The target is an Arm DNA-binding domain-containing protein from Bacteroidales, or possibly one domain of it.

Target sequence: MKSTFRILFYVKRDKQKSDGTLPIMCRITIDGQPSRFNTKMSINPKIWDAKTAVAIGKSNEAIEVNALLNEIKTSIHNVYHDLQTKENNVNAERVKNIFLGIDGKNGKIDPLKTEESAPLKLCVQNSQKLSSVSGS

Starting minibinder sequence: ESIRITKDGVYYHMYDENGKAILIFEFEKDEGVIDIQMTLKDGEIRDYKEEIDNPSMEEVLRILRKAKREIRRLLQ

Predicted complex (target, then binder):
């Protein structure tokens, strides 16, 4: 069976924000077909380690970002696994759309759960307990 | 094996006789890394990323050829 599934977190170095941080992006690749989305997070470039795709250090910024990235990865993995049990041809765009809470081709099976608490919004909510907006 | 080359990326997969991927090599322009996974005979997975700054397609393909040689050597 030829099936591959990868999740990559990376930063957009050409999109540095006015506060000096870089937006964090996610690429989902299934069977060589990518789909990308903006996690709506940003990170200080001094603490981002591209080789491991995590924030380094013990700062609140690093801890919060790493926790959220891990929750996103887990949630995307769960969406992928669930779709594999239901469908023969899972693609990255579909996994992305379900994770983001966007109605897709077969989204009617999951609309209530996906729309009410889109996985990305839920991940952000869970991670924001410790680092309010005042943590800038 | 399969390969997809676009103006912006290279997506390469090498498979064993059972159809399981043994090399995953994925690059997209603007990401700053090449995402590489090798799966060895015993199922051990080696993940790593090559940090790379604005590479030419020739550079990316050279790194791919090196990765292909390495996985073949590790599987001997």
């Amino acid at each position: 069976m030829k099936s591959t599934f990868r999740i990559l977190f990376y930063v957009k170095r050409d999109k540095q924000k006015s506060d000096g941080t870089l937006p964090i992006m996610c690429r989902i690749t299934i069977d060589g077909q990518p789909s990308r989305f903006n996690t709506k997070m940003s990170i200080n470039p001094k603490i981002w380690d591209a080789k491991t795709a995590v924030a380094i250090g013990k700062s609140n910024e690093a801890i919060e970002v790493n926790a959220l990235l891990n929750e996103i990865k887990t949630s995307i993995h769960n969406v992928y696994h669930d779709l594999q049990t239901k469908e023969n041809n899972v693609n990255a765009e579909r996994v992305k759309n379900i994770f983001l809470g966007i109605d897709g081709k077969n989204g009617k099976i999951d609309p209530l759960k996906t729309e009410e608490s889109a996985p990305l919004k839920l991940c952000v909510q869970n991670s924001q307990k410790l680092s309010s907006v005042s943590g800038s | 094996e399969s390969i997809r080359i676009t103006k912006d990326g290279v997506y390469y997969h090498m498979y064993d006789e059972n159809g399981k991927a043994i090399l995953i090599f994925e690059f997209e322009k603007d990401e700053g890394v090449i995402d590489i996974q090798m799966t060895l005979k015993d199922g051990e997975i080696r993940d790593y990323k090559e940090e790379i700054d604005n590479p030419s397609m020739e550079e990316v393909l050279r790194i791919l050829r090196k990765a292909k040689r390495e996985i073949r050597r590790l599987l001997q």

Nothing here has been measured: every structure and every effect on binding is a prediction.

Changing the binder's aspartate 35 to arginine should make it bind much less tightly than the parent, which is the starting design. Asp35, on the fourth strand, forms a salt bridge with the target's Arg6. The mutant cannot be placed reliably, probably because attraction has become repulsion.

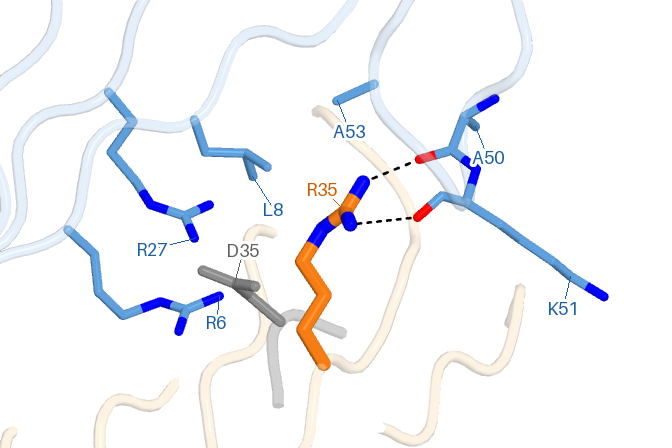
Aspartate 35 to arginine near the target's Arg6, Leu8 and Arg27, with the old side chain gray, the new one orange and target residues blue. In every panel, a dashed line is a polar contact in that particular model; the text counts only contacts that most of the models share.

For the binder carrying tyrosine 15 to aspartate, predicted association is strongly disfavored relative to the parent. Tyr15, on the second strand, lies against the target's Lys2, and the mutant has no dependable binding position. An acid might seem a natural partner for lysine, but the ring's broad surface may matter more.

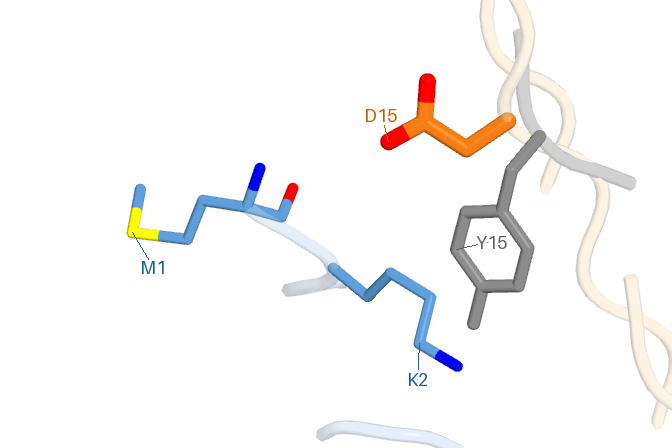
Tyrosine 15 to aspartate, overlaid on the parent's pose, with the target's Met1 and Lys2.

Glutamate 31 to leucine renders the binder far less potent in the prediction. From its loop, Glu31 touches the target's Tyr10 and forms a salt bridge with its Arg27. No trustworthy complex emerges with leucine, which offers nonpolar surface but cannot pair with a charge. This suggests that the acid is what counts.

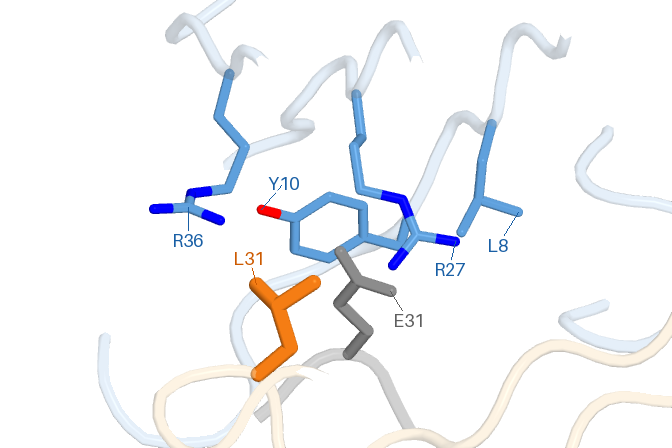
Glutamate 31 to leucine with the target's Tyr10, Arg27 and Arg36.

The model suggests that histidine 13 to tyrosine, together with glutamate 26 to serine, leaves affinity much lower than before. In the parent, His13 rests on the target's Thr4, while Glu26 pairs with the target's Arg27 and touches its Thr29. The mutant's placement is uncertain. Either the larger ring or the lost charge could be responsible.

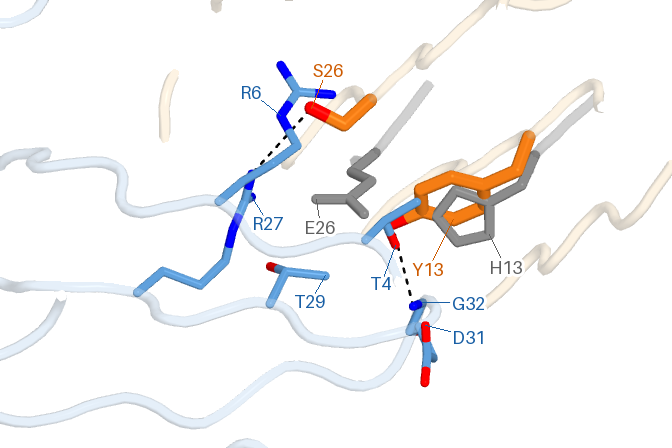
Histidine 13 to tyrosine and glutamate 26 to serine, with the target's Thr4, Arg27 and Thr29.

The aspartate 35 to glutamate mutant should bind about as well as the parent. The longer acid keeps the salt bridge to the target's Arg6, adds one to its Arg27 and reaches its Leu8. Charge seems to matter more than length here, and extra contacts do not guarantee a predicted gain. The parent keeps Asp35.

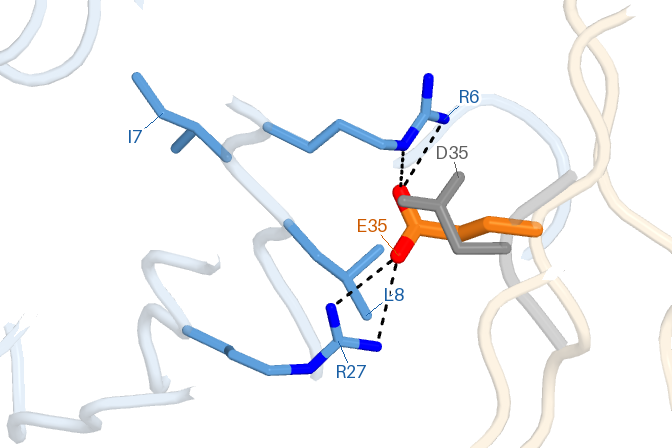
Aspartate 35 to glutamate with the target's Arg6, Leu8 and Arg27.

With aspartate 47 to arginine, computed association is heavily disfavored relative to the parent. Asp47, on the fifth strand, is another salt-bridge partner of the target's Arg6, and the mutant finds no convincing fit. As at position 35, setting arginine against arginine is the likely problem.

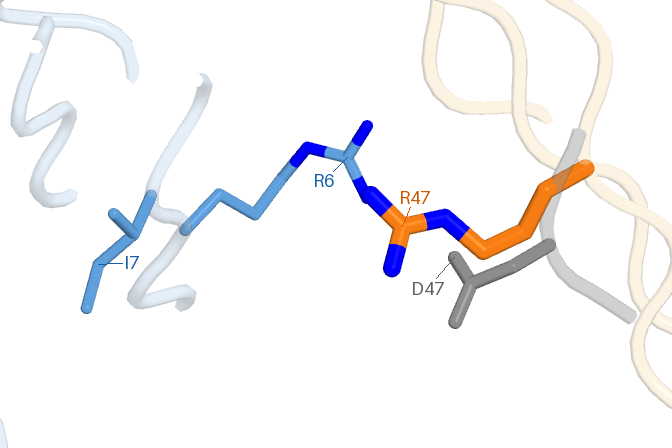
Aspartate 47 to arginine with the target's Arg6 and Ile7.

Isoleucine 24 to phenylalanine is predicted to render the binder less potent. Both side chains at this third-strand position touch the target's Thr4 and Arg6, but the contacts around that arginine rearrange. The binder's Asp47 loses its salt bridge to it, while the binder's Glu26 gains one and its Gln37 gains a hydrogen bond. The bulkier ring may disturb a close fit, and the parent retains Ile24.

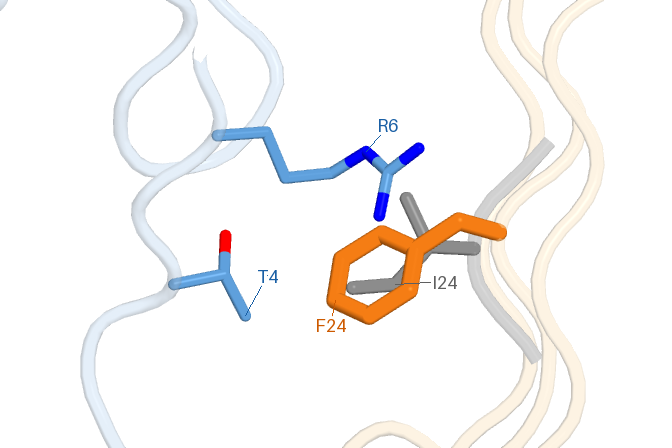
Isoleucine 24 to phenylalanine with the target's Thr4 and Arg6.

The model suggests that lysine 49 to phenylalanine leaves affinity higher than before. Lys49, on the fifth strand, lies against the target's Leu8, Lys51 and Ala53, but brings a positive charge close to the target's Arg6. Phenylalanine keeps that packing, extends it to the target's Thr52 and removes the charge. Relief of repulsion and a broader nonpolar surface probably both help. This mutant becomes the parent.

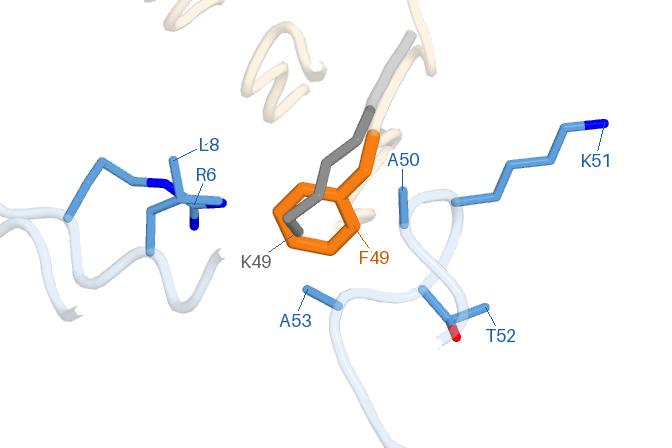
Lysine 49 to phenylalanine with the target's Arg6, Leu8, Lys51, Thr52 and Ala53.

The mutant combining glutamine 37 to arginine with aspartate 47 to asparagine should bind far less tightly than the parent. Gln37 touches the target's Arg6 and Asp47 forms a salt bridge with it, whereas the mutant's contacts cannot be assigned reliably. Both mutations make the surroundings of that arginine more positive, a plausible cause, though their effects cannot be separated.

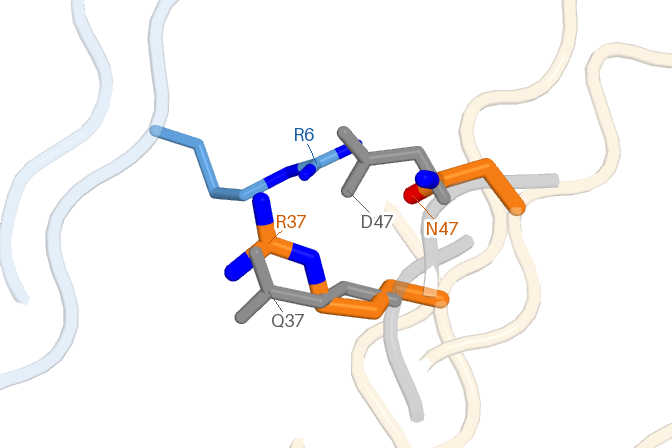
Glutamine 37 to arginine and aspartate 47 to asparagine, with the target's Arg6.

For the binder carrying histidine 13 to glutamate, predicted association is much less favorable than for the parent. The ring that rests on the target's Thr4 is gone, and no well-defined complex results. The target's Asp31 is nearby, so an acid may be unwelcome at this part of the surface.

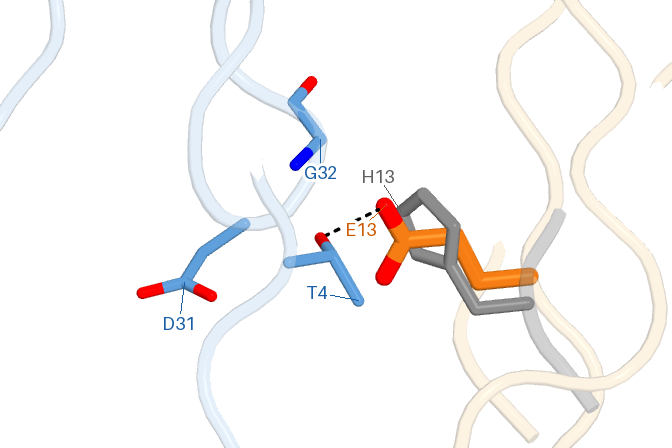
Histidine 13 to glutamate with the target's Thr4, Asp31 and Gly32.

Together, aspartate 35 to tyrosine and glutamate 51 to alanine render the binder far less potent in the model. The binder shifts on the target, and Tyr35 meets the target's Arg27 and Thr29 in place of Arg6 and Leu8. The binder's Glu51 touches the target's Ala50 and Lys51, whereas alanine only grazes the former. Losing the salt bridge to Arg6 could explain the shift, but either mutation may contribute.

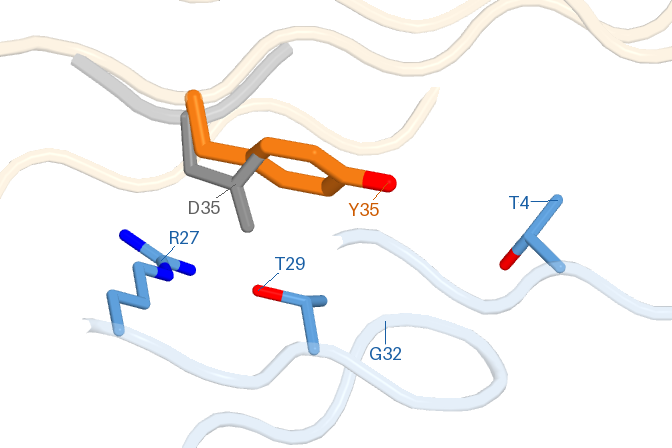
Aspartate 35 to tyrosine, with the old binder overlaid on the new pose, near the target's Arg27 and Thr29.

The model suggests that tyrosine 15 to phenylalanine plus glutamate 31 to aspartate raises affinity above the parent's. Phe15 keeps the contact with the target's Lys2 and adds its Thr4. The binder's Asp31, like the parent's glutamate, touches the target's Tyr10 and forms salt bridges with its Arg27 and Arg36. The binder's Glu26 gains a backbone hydrogen bond to Arg27, and its Glu28 settles against the target's Arg27 and Pro34. The shorter acid may let this region sit closer, but neither mutation can be credited alone. Both pass into the new parent.

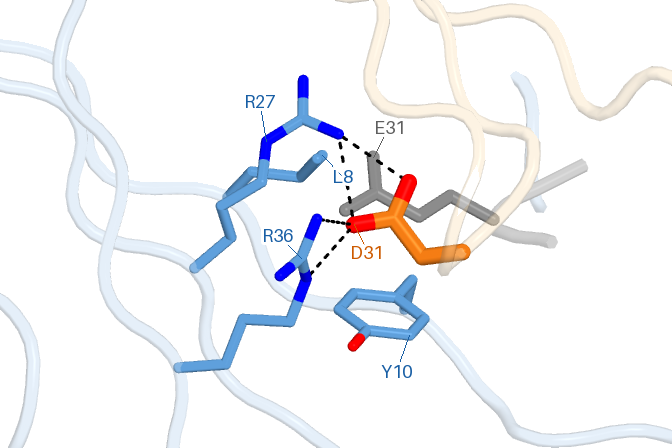
Glutamate 31 to aspartate with the target's Tyr10, Arg27 and Arg36.

Aspartate 35 to arginine, now made in this parent, should weaken binding greatly. The salt bridge to the target's Arg6 is again forfeited, and the mutant's position is unresolved. The gains elsewhere apparently cannot offset a positive charge here.

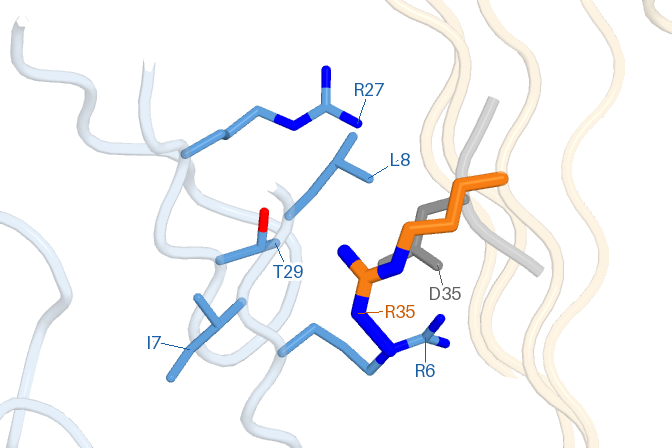
Aspartate 35 to arginine with the target's Arg6, Leu8 and Arg27.

With histidine 13 to glutamate in the current parent, computed association is strongly disfavored. This time a complex can be modelled, and Glu13 forms a hydrogen bond with the target's Thr4 where histidine rests against it. Other hydrogen bonds appear, but the binder's Glu26 loses its backbone bond to the target's Arg27, and the binder's Asp30 and Val33 lose touch with the target's Arg36 and Tyr10, respectively. A hydrogen bond seems a poor substitute for the histidine ring.

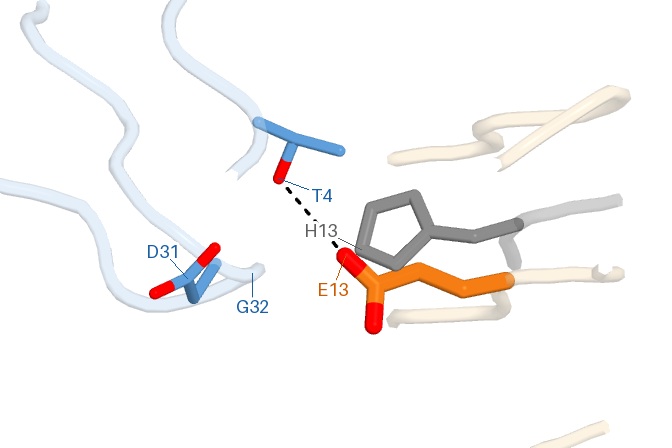
Histidine 13 to glutamate with the target's Thr4, Asp31 and Gly32.

Isoleucine 24 to valine is expected to render the binder much less potent. Valine, one carbon smaller, still touches the target's Arg6 but no longer reaches its Thr4, and the binder's Asp30 loses contact with the target's Arg36. These modest changes do not fully explain so large an effect. Taken with the phenylalanine mutant, they suggest a site particular about size and shape.

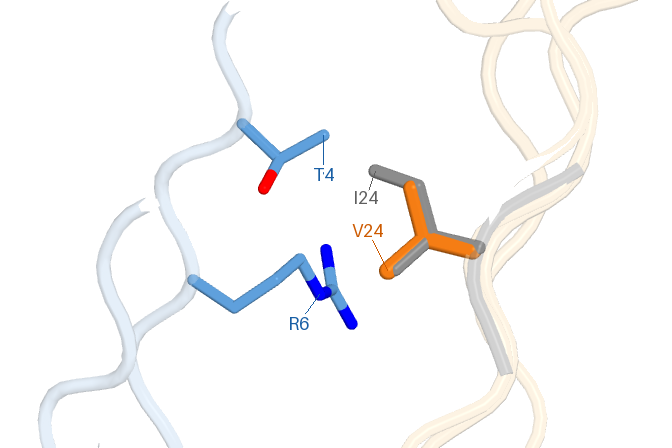
Isoleucine 24 to valine with the target's Thr4 and Arg6.

The model suggests that phenylalanine 49 to tyrosine leaves affinity higher than the parent's. The ring touches the same target residues, Leu8, Lys51, Thr52 and Ala53, and the binder's Gln37 gains a hydrogen bond to the target's Arg6. The hydroxyl may suit these partly polar surroundings, but it has no identified partner, so the reason is uncertain. Tyr49 is carried forward.

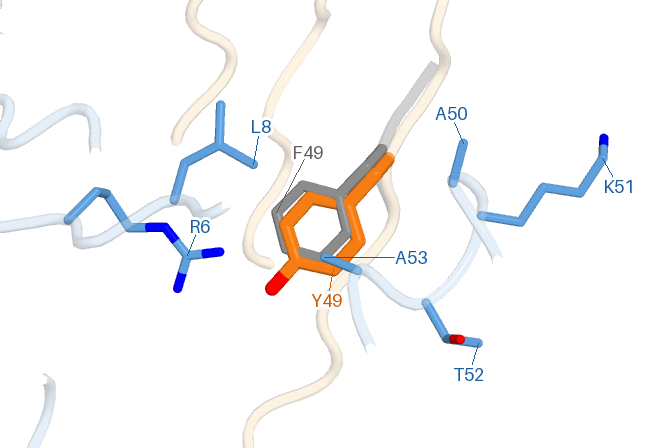
Phenylalanine 49 to tyrosine with the target's Leu8, Lys51, Thr52 and Ala53.

The mutant with phenylalanine 15 to histidine and aspartate 31 to glutamate should bind much less tightly than the parent. His15 touches the target's Met1 instead of its Lys2 and Thr4. Glu31 keeps the same partners as aspartate, but the binder's Glu26 loses its backbone bond to the target's Arg27, and its Glu28 pulls away from the target's Arg27 and Pro34. These are the contacts that arrive with Phe15 and Asp31, which hints that they depend on the shorter acid, although position 15 changes on both occasions.

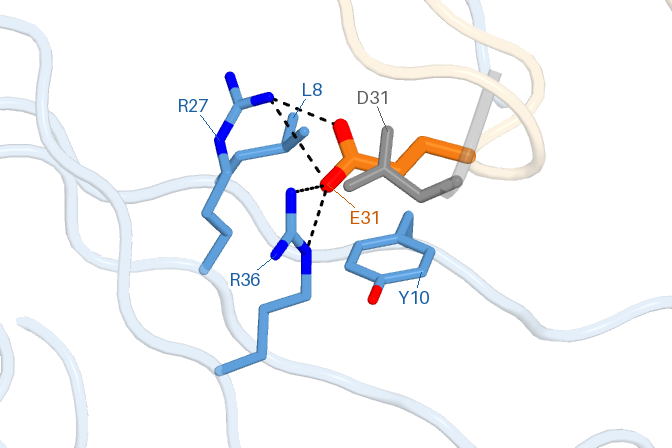
Aspartate 31 to glutamate with the target's Tyr10, Arg27 and Arg36.

The best design overall carries tyrosine 15 to phenylalanine, glutamate 31 to aspartate and lysine 49 to tyrosine. It is predicted to bind far better than the starting design, with a confidently modelled interface.

Final sequence: ESIRITKDGVYYHMFDENGKAILIFEFEKDDGVIDIQMTLKDGEIRDYYEEIDNPSMEEVLRILRKAKREIRRLLQ

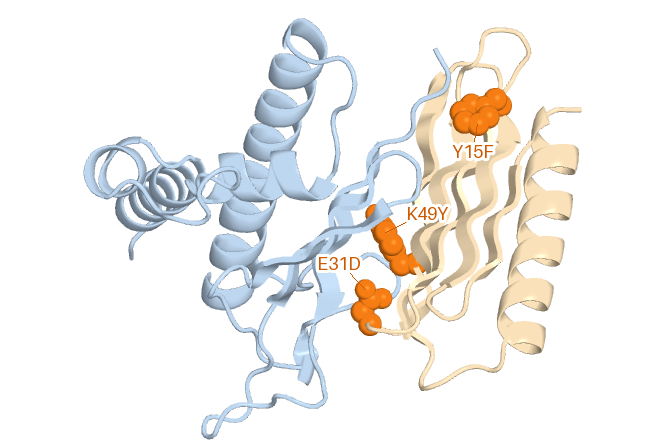
The final complex, with the target pale blue, the binder pale orange and the side chains that differ from the start as orange spheres.

The predictions favor a binder that meets the arginines on the target's strands with acids. The target's Arg6 pairs with the binder's Asp35 and Asp47, and glutamate serves about equally well at position 35. The target's Arg27 and Arg36 call for an acid at binder position 31, with aspartate preferred when accompanied by Phe15. The binder's Glu28 and Asp30 also pair with Arg36, and its Glu51 with the target's Arg13, though none of these is tested alone.

Around these charges, the predictions favor well-fitted packing. Binder position 49 suits an uncharged aromatic ring, preferably tyrosine, against the target's Leu8 and its loop from Lys51 to Ala53. Near the target's Lys2 and Thr4, the favored binder residues are phenylalanine at 15, histidine at 13 and isoleucine at 24. The changes to avoid are positive charge near the target's Arg6, loss of the acids that face its arginines, acids at binder positions 13 or 15, and a larger or smaller side chain at 24.